# Nanobody mutations against a thioesterase domain

The target was a thioesterase domain-containing protein from the Rhizobium/Agrobacterium group. The site spanned a helix bearing both charged and hydrophobic side chains, along with neighbouring strands and loops.

Target sequence: MVKKERDDVMETVVGLRDAGVTGRMNNSALLALAEEALARFWQARPTMENEPDFRPTKFECRLYGALKPGDLLRFTVTVDKIGGKSAGFAVAVECNKAHAADIEIVWTAVHPQTAEPVALPEELRDWLYQYLP

Starting nanobody: QVQLQESGGGLVQAGGSLRLSCAASGSILRIIDMGWYRQAPGKQRELVAAIASSGITEYANSVKGRFTISRDNAANTVYLQMNSLKPEDTAVYYCNVFALTLSGGIRPYWGQGTQVTVSS

Folding the sequences together gives this model.
Amino acid sequence: MVKKERDDVMETVVGLRDAGVTGRMNNSALLALAEEALARFWQARPTMENEPDFRPTKFECRLYGALKPGDLLRFTVTVDKIGGKSAGFAVAVECNKAHAADIEIVWTAVHPQTAEPVALPEELRDWLYQYLP
Amino acid sequence: QVQLQESGGGLVQAGGSLRLSCAASGSILRIIDMGWYRQAPGKQRELVAAIASSGITEYANSVKGRFTISRDNAANTVYLQMNSLKPEDTAVYYCNVFALTLSGGIRPYWGQGTQVTVSS
Repeated sequence: MVKKERDDVMETVVGLRDAGVTGRMNNSALLALAEEALARFWQARPTMENEPDFRPTKFECRLYGALKPGDLLRFTVTVDKIGGKSAGFAVAVECNKAHAADIEIVWTAVHPQTAEPVALPEELRDWLYQYLP
Repeated sequence: QVQLQESGGGLVQAGGSLRLSCAASGSILRIIDMGWYRQAPGKQRELVAAIASSGITEYANSVKGRFTISRDNAANTVYLQMNSLKPEDTAVYYCNVFALTLSGGIRPYWGQGTQVTVSS
């Protein structure tokens, strides 16, 4: 089984537009970047027919320090947990090679038309297991 | 439901330029990421460039300095300006939009693809 290391990593430099009046990165900007990292991770997987939609049902962020414009951020995505109808993703954030934040995002699988929770398809569960630490 | 309209592909000589466009329409609440992927015959689909709602971009190493991705958030449209084209850029180019719909679901949308052919 081949690990897809580049697909699970996103790097960026904190821009001036990411900072508030304090000169520090806004928490909302950090969370948006984590969602973007997860989206790029998700797009790297093989497409399946009749996939469920996903609804974000939890965000959790633990910060270990302030971030500022010019900082190099590295987002690493892993699968944290796999439920019957949900998947939890961990997004670890490094700033200049030091651990800066941990972000959890939980997606619940839903029917595309009814929005009712549905079981994760077996093929998708198998793919997710590749990224479970 | 979301629809993607791609345009701008075609045949061009090496060193030339093309601009691809992709407009997303439908029941969209929020677009998280937009981008372009390409697939040459016998190869896997690969990322070319992506641009997030935040404006943060990513490029494949093979296109850095030659391709520029941009977006018009008001029109839900992503563009790829392809300069200094090389024969190895020949592929079908697919628009990709990762979006939250009004029903509250997150999912990817893929365009039908547009052929780019670069002759030597």

Binding was never measured; all structures and outcomes here were computed predictions. Numbering runs sequentially along each chain rather than following an antibody scheme. Mutations were always in the binder, each mutant being built on and compared with the current lead, initially the starting nanobody.

## p.Ile106Pro

Ile106, in CDR3, packed against target Pro56 and made a backbone-to-backbone hydrogen bond with target Phe54. The proline mutant's predicted binding fell far short of the current lead's. No reliable pose emerged, perhaps because proline lacks an amide hydrogen and constrains the backbone.

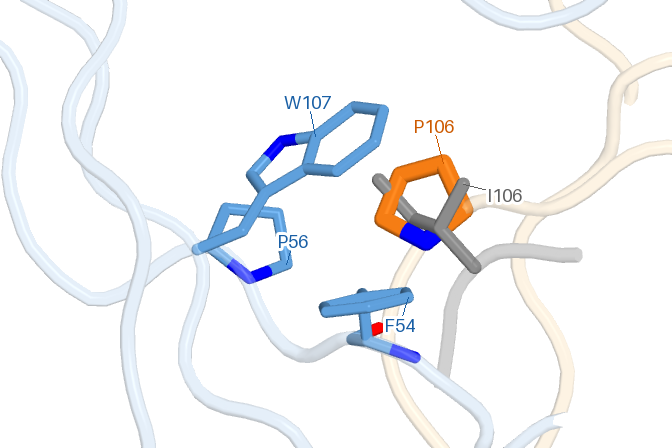
p.Ile106Pro overlaid on the earlier pose near target Phe54, Pro56 and Trp107, with the old side chain gray, the new orange and target residues blue. Dashes in these pictures mark polar contacts in a single prediction; only those that persist from model to model count as bonds in the text.

## p.Phe98Tyr + p.Pro108Arg

In CDR3, Phe98 lay against target Ala39, Trp42, Gln43 and Trp107, while Pro108 touched target Gln43. With both mutations, the binder likely ranked far below the current lead. Its placement was uncertain; a hydroxyl may suit that largely hydrophobic patch poorly, but the arginine could equally have been responsible.

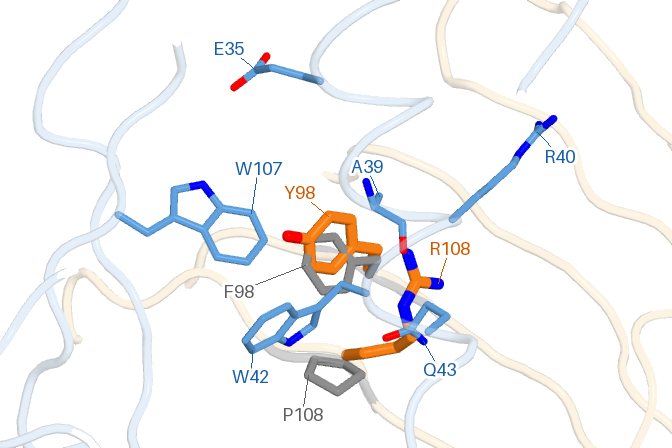
p.Phe98Tyr + p.Pro108Arg overlaid on the earlier pose near target Ala39, Trp42, Gln43 and Trp107.

## p.Ser53His + p.Ile56Phe

In CDR2, Ser53 hydrogen-bonded to target Glu36. Ile56 packed against target Thr12 and Leu33 and made a backbone hydrogen bond to target Arg40. Predicted affinity slipped with these mutations. The pose was unreliable, and either new ring may have crowded the interface.

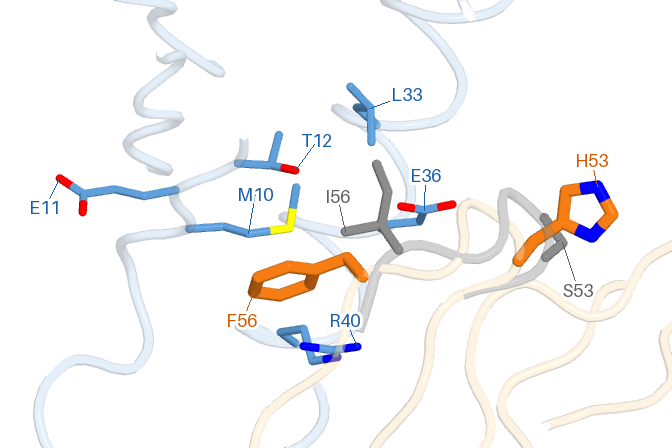
p.Ser53His + p.Ile56Phe near target Thr12, Leu33, Glu36 and Arg40.

## p.Ser53Gln + p.Arg107Thr

Ser53 bonded to target Glu36, and CDR3's Arg107 formed a salt bridge with target Asp53. Modelled engagement waned sharply, leaving no dependable pose. Threonine cannot form that bridge and glutamine may overreach the serine's partner, though neither was tested alone.

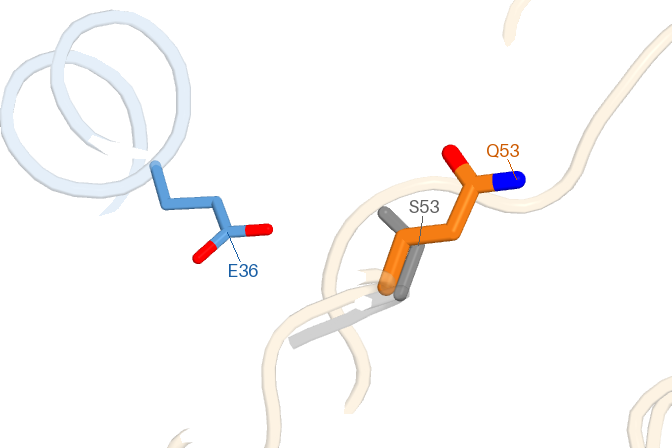
p.Ser53Gln overlaid on the earlier pose beside target Glu36.

## p.Ala52Leu + p.Ile106Leu

Ala52, in CDR2, touched target Glu36, while Ile106 contacted target Phe54 and Pro56. This mutant was predicted to underperform the current lead badly. It could not be placed confidently, and the pairing obscured which leucine mattered.

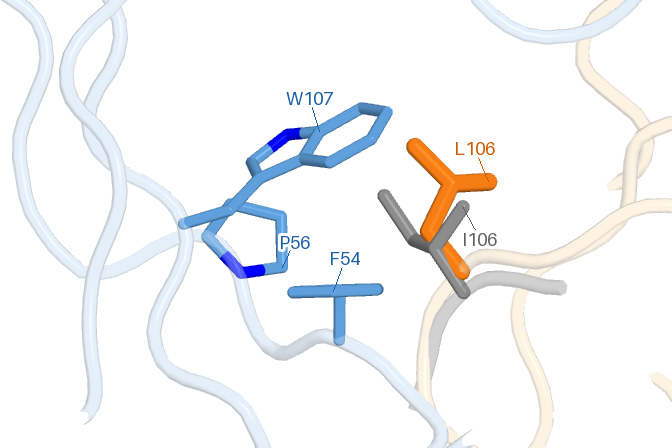
p.Ile106Leu overlaid on the earlier pose near target Phe54, Pro56 and Trp107.

## p.Ala52Leu + p.Phe98Met

Ala52 adjoined target Glu36, and Phe98 covered the patch around target Trp42. With these mutations, the binder likely ranked well beneath the current lead. No convincing pose formed. Methionine gave up a flat aromatic face, but Leu52 was again a possible cause.

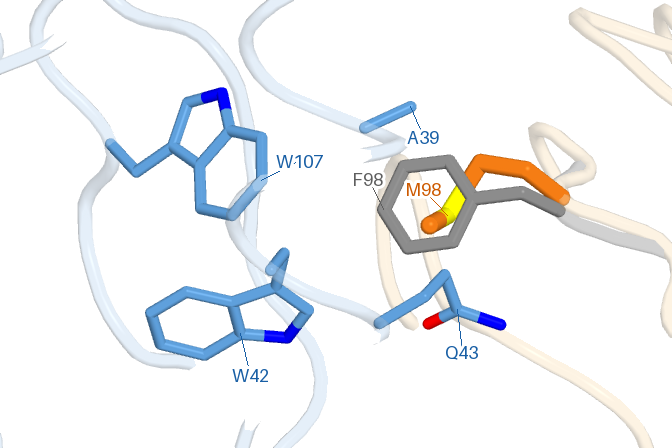
p.Phe98Met overlaid on the earlier pose near target Ala39, Trp42, Gln43 and Trp107.

## p.Ser53Asp + p.Ile106Met

Ser53 hydrogen-bonded to target Glu36, and Ile106 rested on target Pro56. Predicted affinity dropped steeply, and the pose became uncertain. Aspartate beside a glutamate plausibly caused repulsion, although the methionine's effect was not separated.

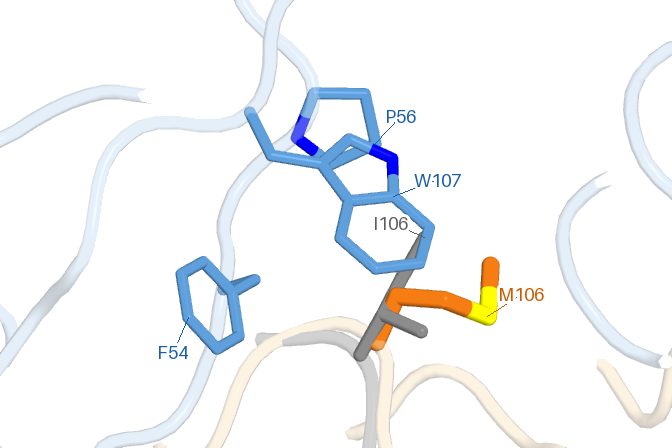
p.Ile106Met overlaid on the earlier pose near target Phe54, Pro56 and Trp107.

## p.Ala52Leu

Here only Ala52, touching target Glu36, was changed. Computed engagement weakened greatly, without a trustworthy pose. Leucine's bulk apparently did not fit this version of the interface, which could account for both earlier pairs containing it.

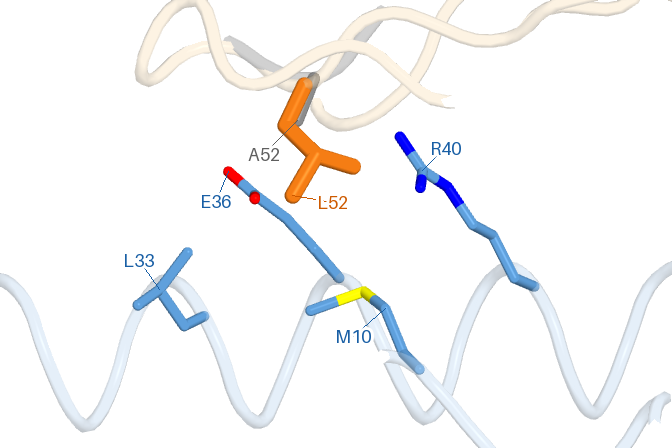
p.Ala52Leu overlaid on the earlier pose near target Leu33, Glu36 and Arg40.

## p.Ile106Leu

Ile106, contacting target Phe54 and Pro56, was now replaced alone. The mutant's predicted binding far outperformed the current lead's, and it became the new lead.

Leu106 kept both contacts and also reached target Trp107, probably because branching one carbon farther out suited this hydrophobic surface. Elsewhere, binder Ile56 exchanged target Leu33 for Met10, and binder Asp33 lost its packing and salt bridge with target Arg40.

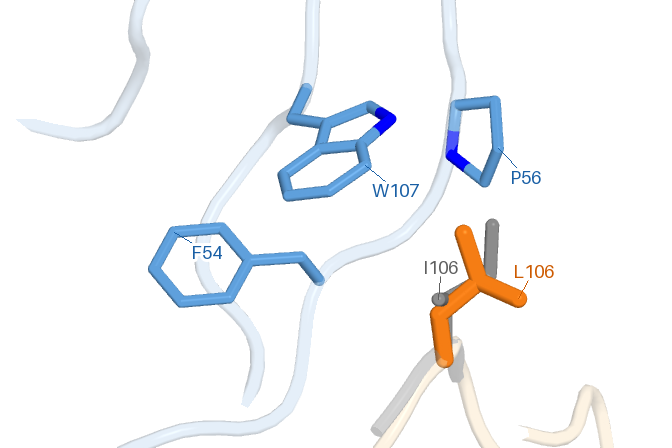
p.Ile106Leu near target Phe54, Pro56 and Trp107.

## p.Glu58Asn + p.Gly105Tyr

CDR2's Glu58 formed a salt bridge with target Arg40, while CDR3's Gly105 only grazed target Asp53, Phe54 and Arg55. With both mutations, the binder likely ranked above the current lead, and both were carried forward.

Asn58 still packed against target Arg40 and hydrogen-bonded to target Gln43. Tyr105 covered target Arg55, Val110 and Ala115, plausibly using surface that glycine left bare. Target Gln43 gained binder Asp33 and Leu47 as partners while losing Asn96 and Phe98, and binder Lys64 formed a salt bridge with target Glu5. Neither mutation could be credited alone.

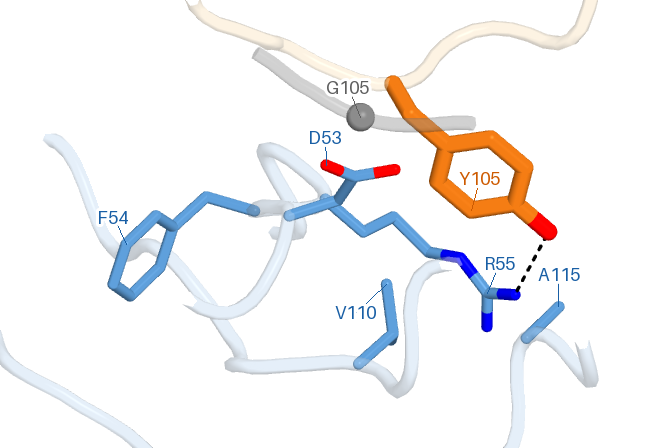
p.Gly105Tyr near target Arg55, Val110 and Ala115.

## p.Arg30Leu + p.Leu106Phe

Arg30, in CDR1, formed a salt bridge with target Glu35; Leu106 packed against target Phe54, Pro56 and Trp107. Predicted affinity fell heavily, with no credible pose. The lost charge pair, an oversized ring, or both may have been responsible.

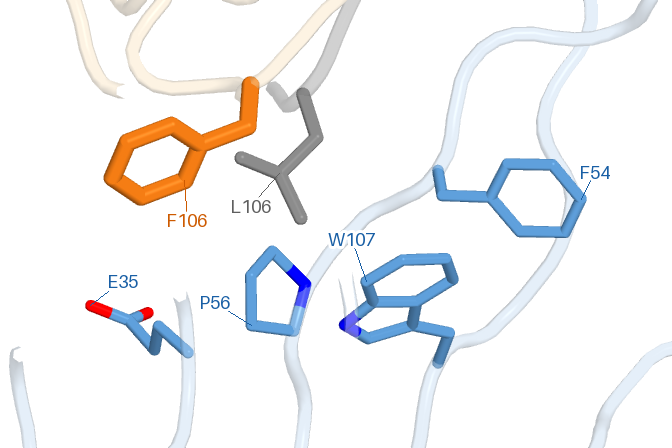
p.Leu106Phe overlaid on the earlier pose near target Glu35, Phe54, Pro56 and Trp107.

## p.Asn58Glu + p.Leu106Ile

These reversions replaced Asn58, which contacted target Arg40 and Gln43, and Leu106, which reached target Trp107. Modelled engagement waned severely, and placement was unreliable. Tyr105 thus seemed insufficient with the two original residues restored.

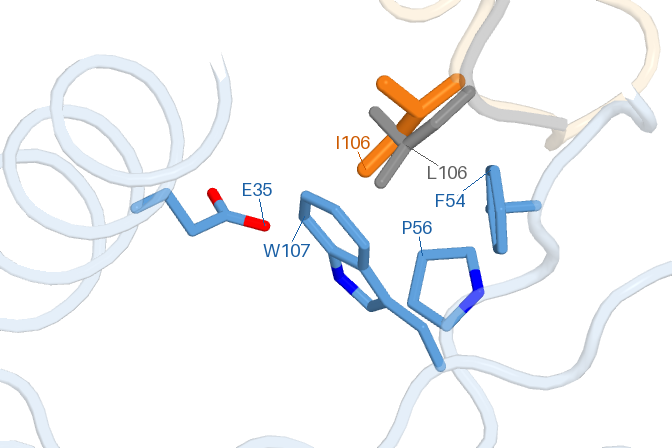
p.Leu106Ile near target Phe54, Pro56 and Trp107.

## p.Ala52Leu + p.Pro108Asn

Ala52 touched target Glu36, while Pro108 now only brushed target Arg45 and Glu51. The mutant's predicted binding surpassed the current lead's, so it took over.

Asn108 hydrogen-bonded to target Arg45, which proline's side chain cannot do, and Leu52 packed against target Glu36. Binder Ala50 gained target Gln43, while binder Ile32 lost target Glu36. Leu52 had hurt the starting design, so Asn108 or the intervening mutations may have accommodated it; its own contribution remained unknown.

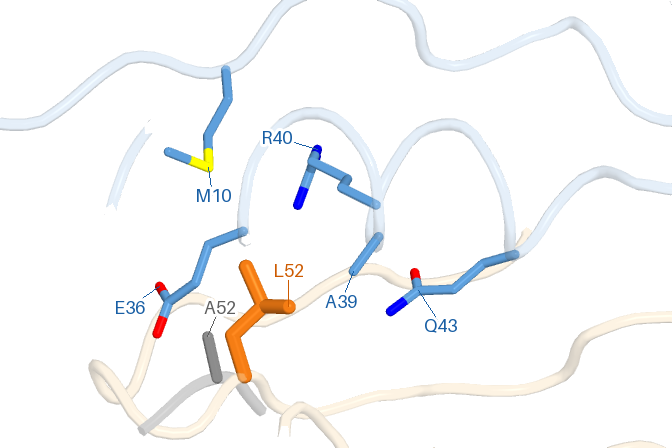
p.Ala52Leu near target Glu36, Ala39, Arg40 and Gln43.

## p.Asn58Glu

Asn58 packed against target Arg40 and hydrogen-bonded to target Gln43. With glutamate restored, the binder likely ranked far below the current lead, and it lacked a dependable pose. Glutamate had paired with target Arg40 in earlier leads, so the revised interface apparently preferred a shorter, neutral amide.

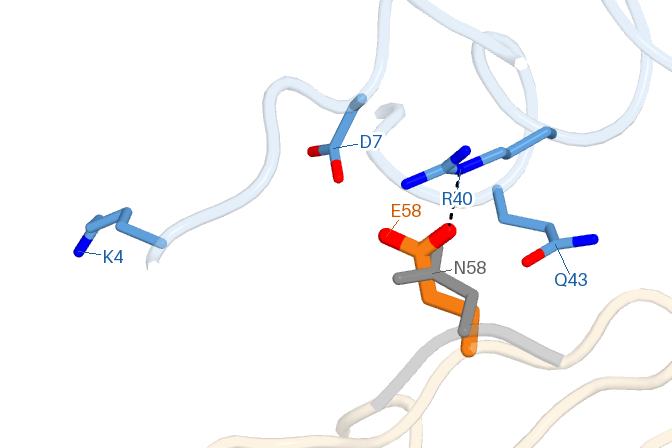
p.Asn58Glu near target Asp7, Arg40 and Gln43.

## p.Ser54Gly + p.Asn58Leu

CDR2's Ser54 bonded to target Glu36 through both backbone and side chain, and Asn58 bonded to target Gln43. Computed affinity plunged, leaving the pose unresolved. Each mutation removed a hydrogen-bonding side chain, so either could have contributed.

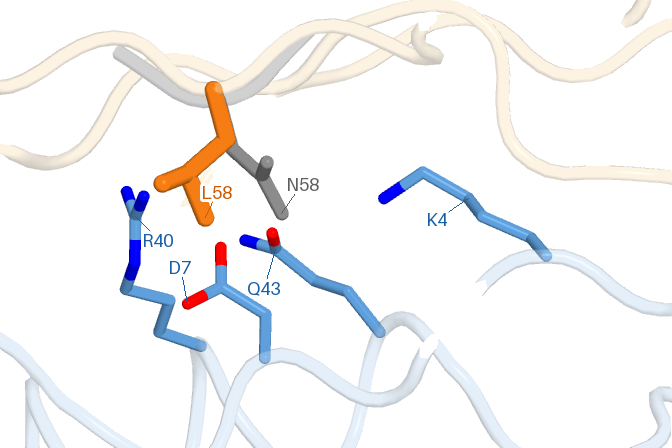
p.Asn58Leu overlaid on the earlier pose near target Arg40 and Gln43.

## p.Asp33Glu + p.Leu52Asn

CDR1's Asp33 hydrogen-bonded to target Gln43, and Leu52 lay against target Glu36. Predicted engagement diminished greatly. Both replacements kept those contacts, but binder Tyr37 lost target Thr47, binder Ala50 lost target Gln43, and binder Ser54 lost its backbone bond to target Glu36. This suggested a subtle shift in seating, attributable to either mutation.

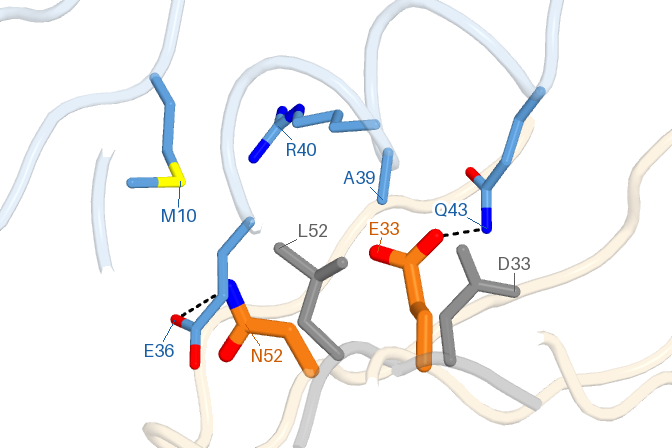
p.Asp33Glu + p.Leu52Asn near target Glu36, Arg40 and Gln43.

## p.Asn108Glu

Asn108 hydrogen-bonded to target Arg45. The glutamate mutant's predicted binding trailed the current lead's by a wide margin, with no secure pose. Although glutamate can pair with arginine, extra length or repulsion from nearby target Glu51 may have prevailed.

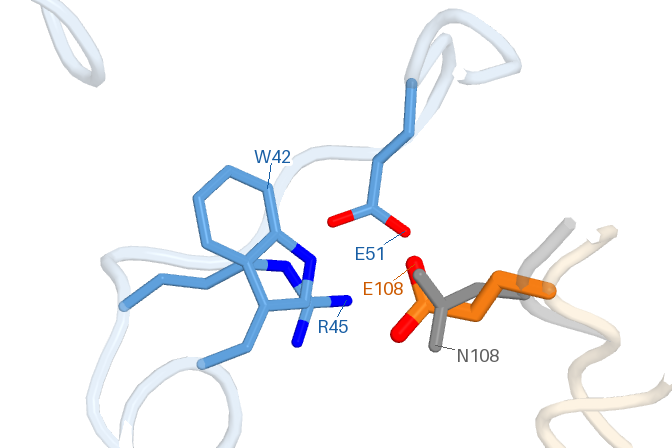
p.Asn108Glu overlaid on the earlier pose near target Trp42, Arg45 and Glu51.

## p.Asp33Met + p.Tyr105Leu

Asp33 bonded to target Gln43, and Tyr105 covered target Asp53, Arg55, Val110 and Ala115. With these mutations, the binder likely ranked alongside the current lead, which was retained.

Met33 packed against target Arg40 and Gln43, and Leu105 kept all the tyrosine's partners except Ala115. Binder Asn58 switched its hydrogen bond from target Gln43 to Arg40, among other rearrangements. New packing may have offset the lost contacts.

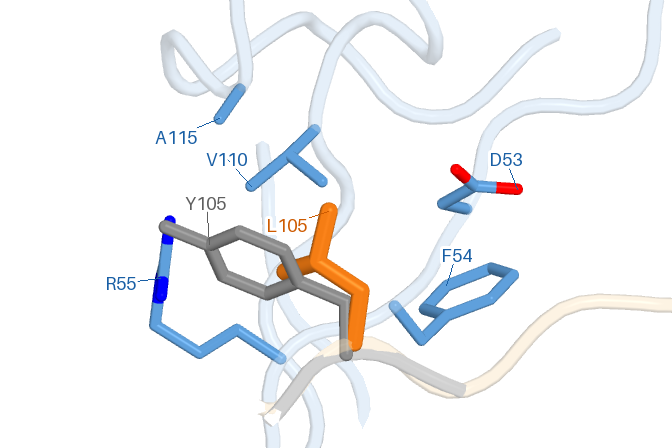
p.Tyr105Leu near target Asp53, Arg55, Val110 and Ala115.

## What the target wanted

The best design carried p.Ala52Leu + p.Glu58Asn + p.Gly105Tyr + p.Ile106Leu + p.Pro108Asn. It had a confidently modelled interface and was predicted to bind far better than the starting nanobody.

Final nanobody: QVQLQESGGGLVQAGGSLRLSCAASGSILRIIDMGWYRQAPGKQRELVAAILSSGITNYANSVKGRFTISRDNAANTVYLQMNSLKPEDTAVYYCNVFALTLSGYLRNYWGQGTQVTVSS

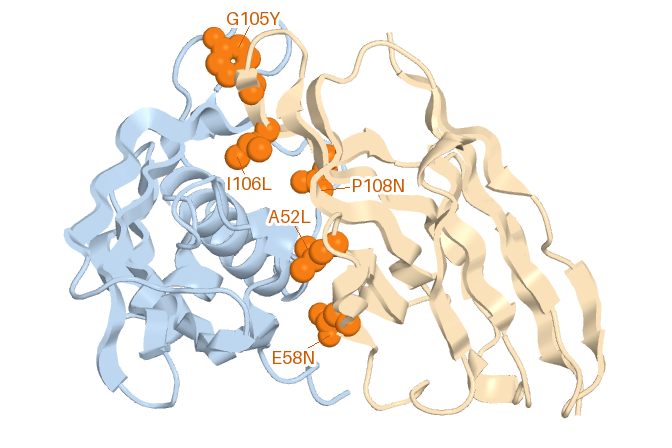
The final complex, with the target pale blue, the binder pale orange and changed side chains as orange spheres.

The predictions favored hydrophobic packing from CDR3: Leu106 against target Phe54, Pro56 and Trp107, Phe98 beside target Trp42, and a sizeable residue at 105, either tyrosine or, alongside Met33, leucine. They also favored neutral amides at binder positions 58 and 108, facing target Gln43 and Arg45.

Every lead retained binder Ser53 and Ser54 for target Glu36, and Arg30 and Arg107 for target Glu35 and Asp53. These and Phe98 were only changed in pairs, so their individual importance remained an inference.

The predictions argued against proline at 106, glutamate at 108, and glutamate at 58 in the revised interface. Leucine at 52 suited only the later design, so it should not be transferred without its surrounding mutations.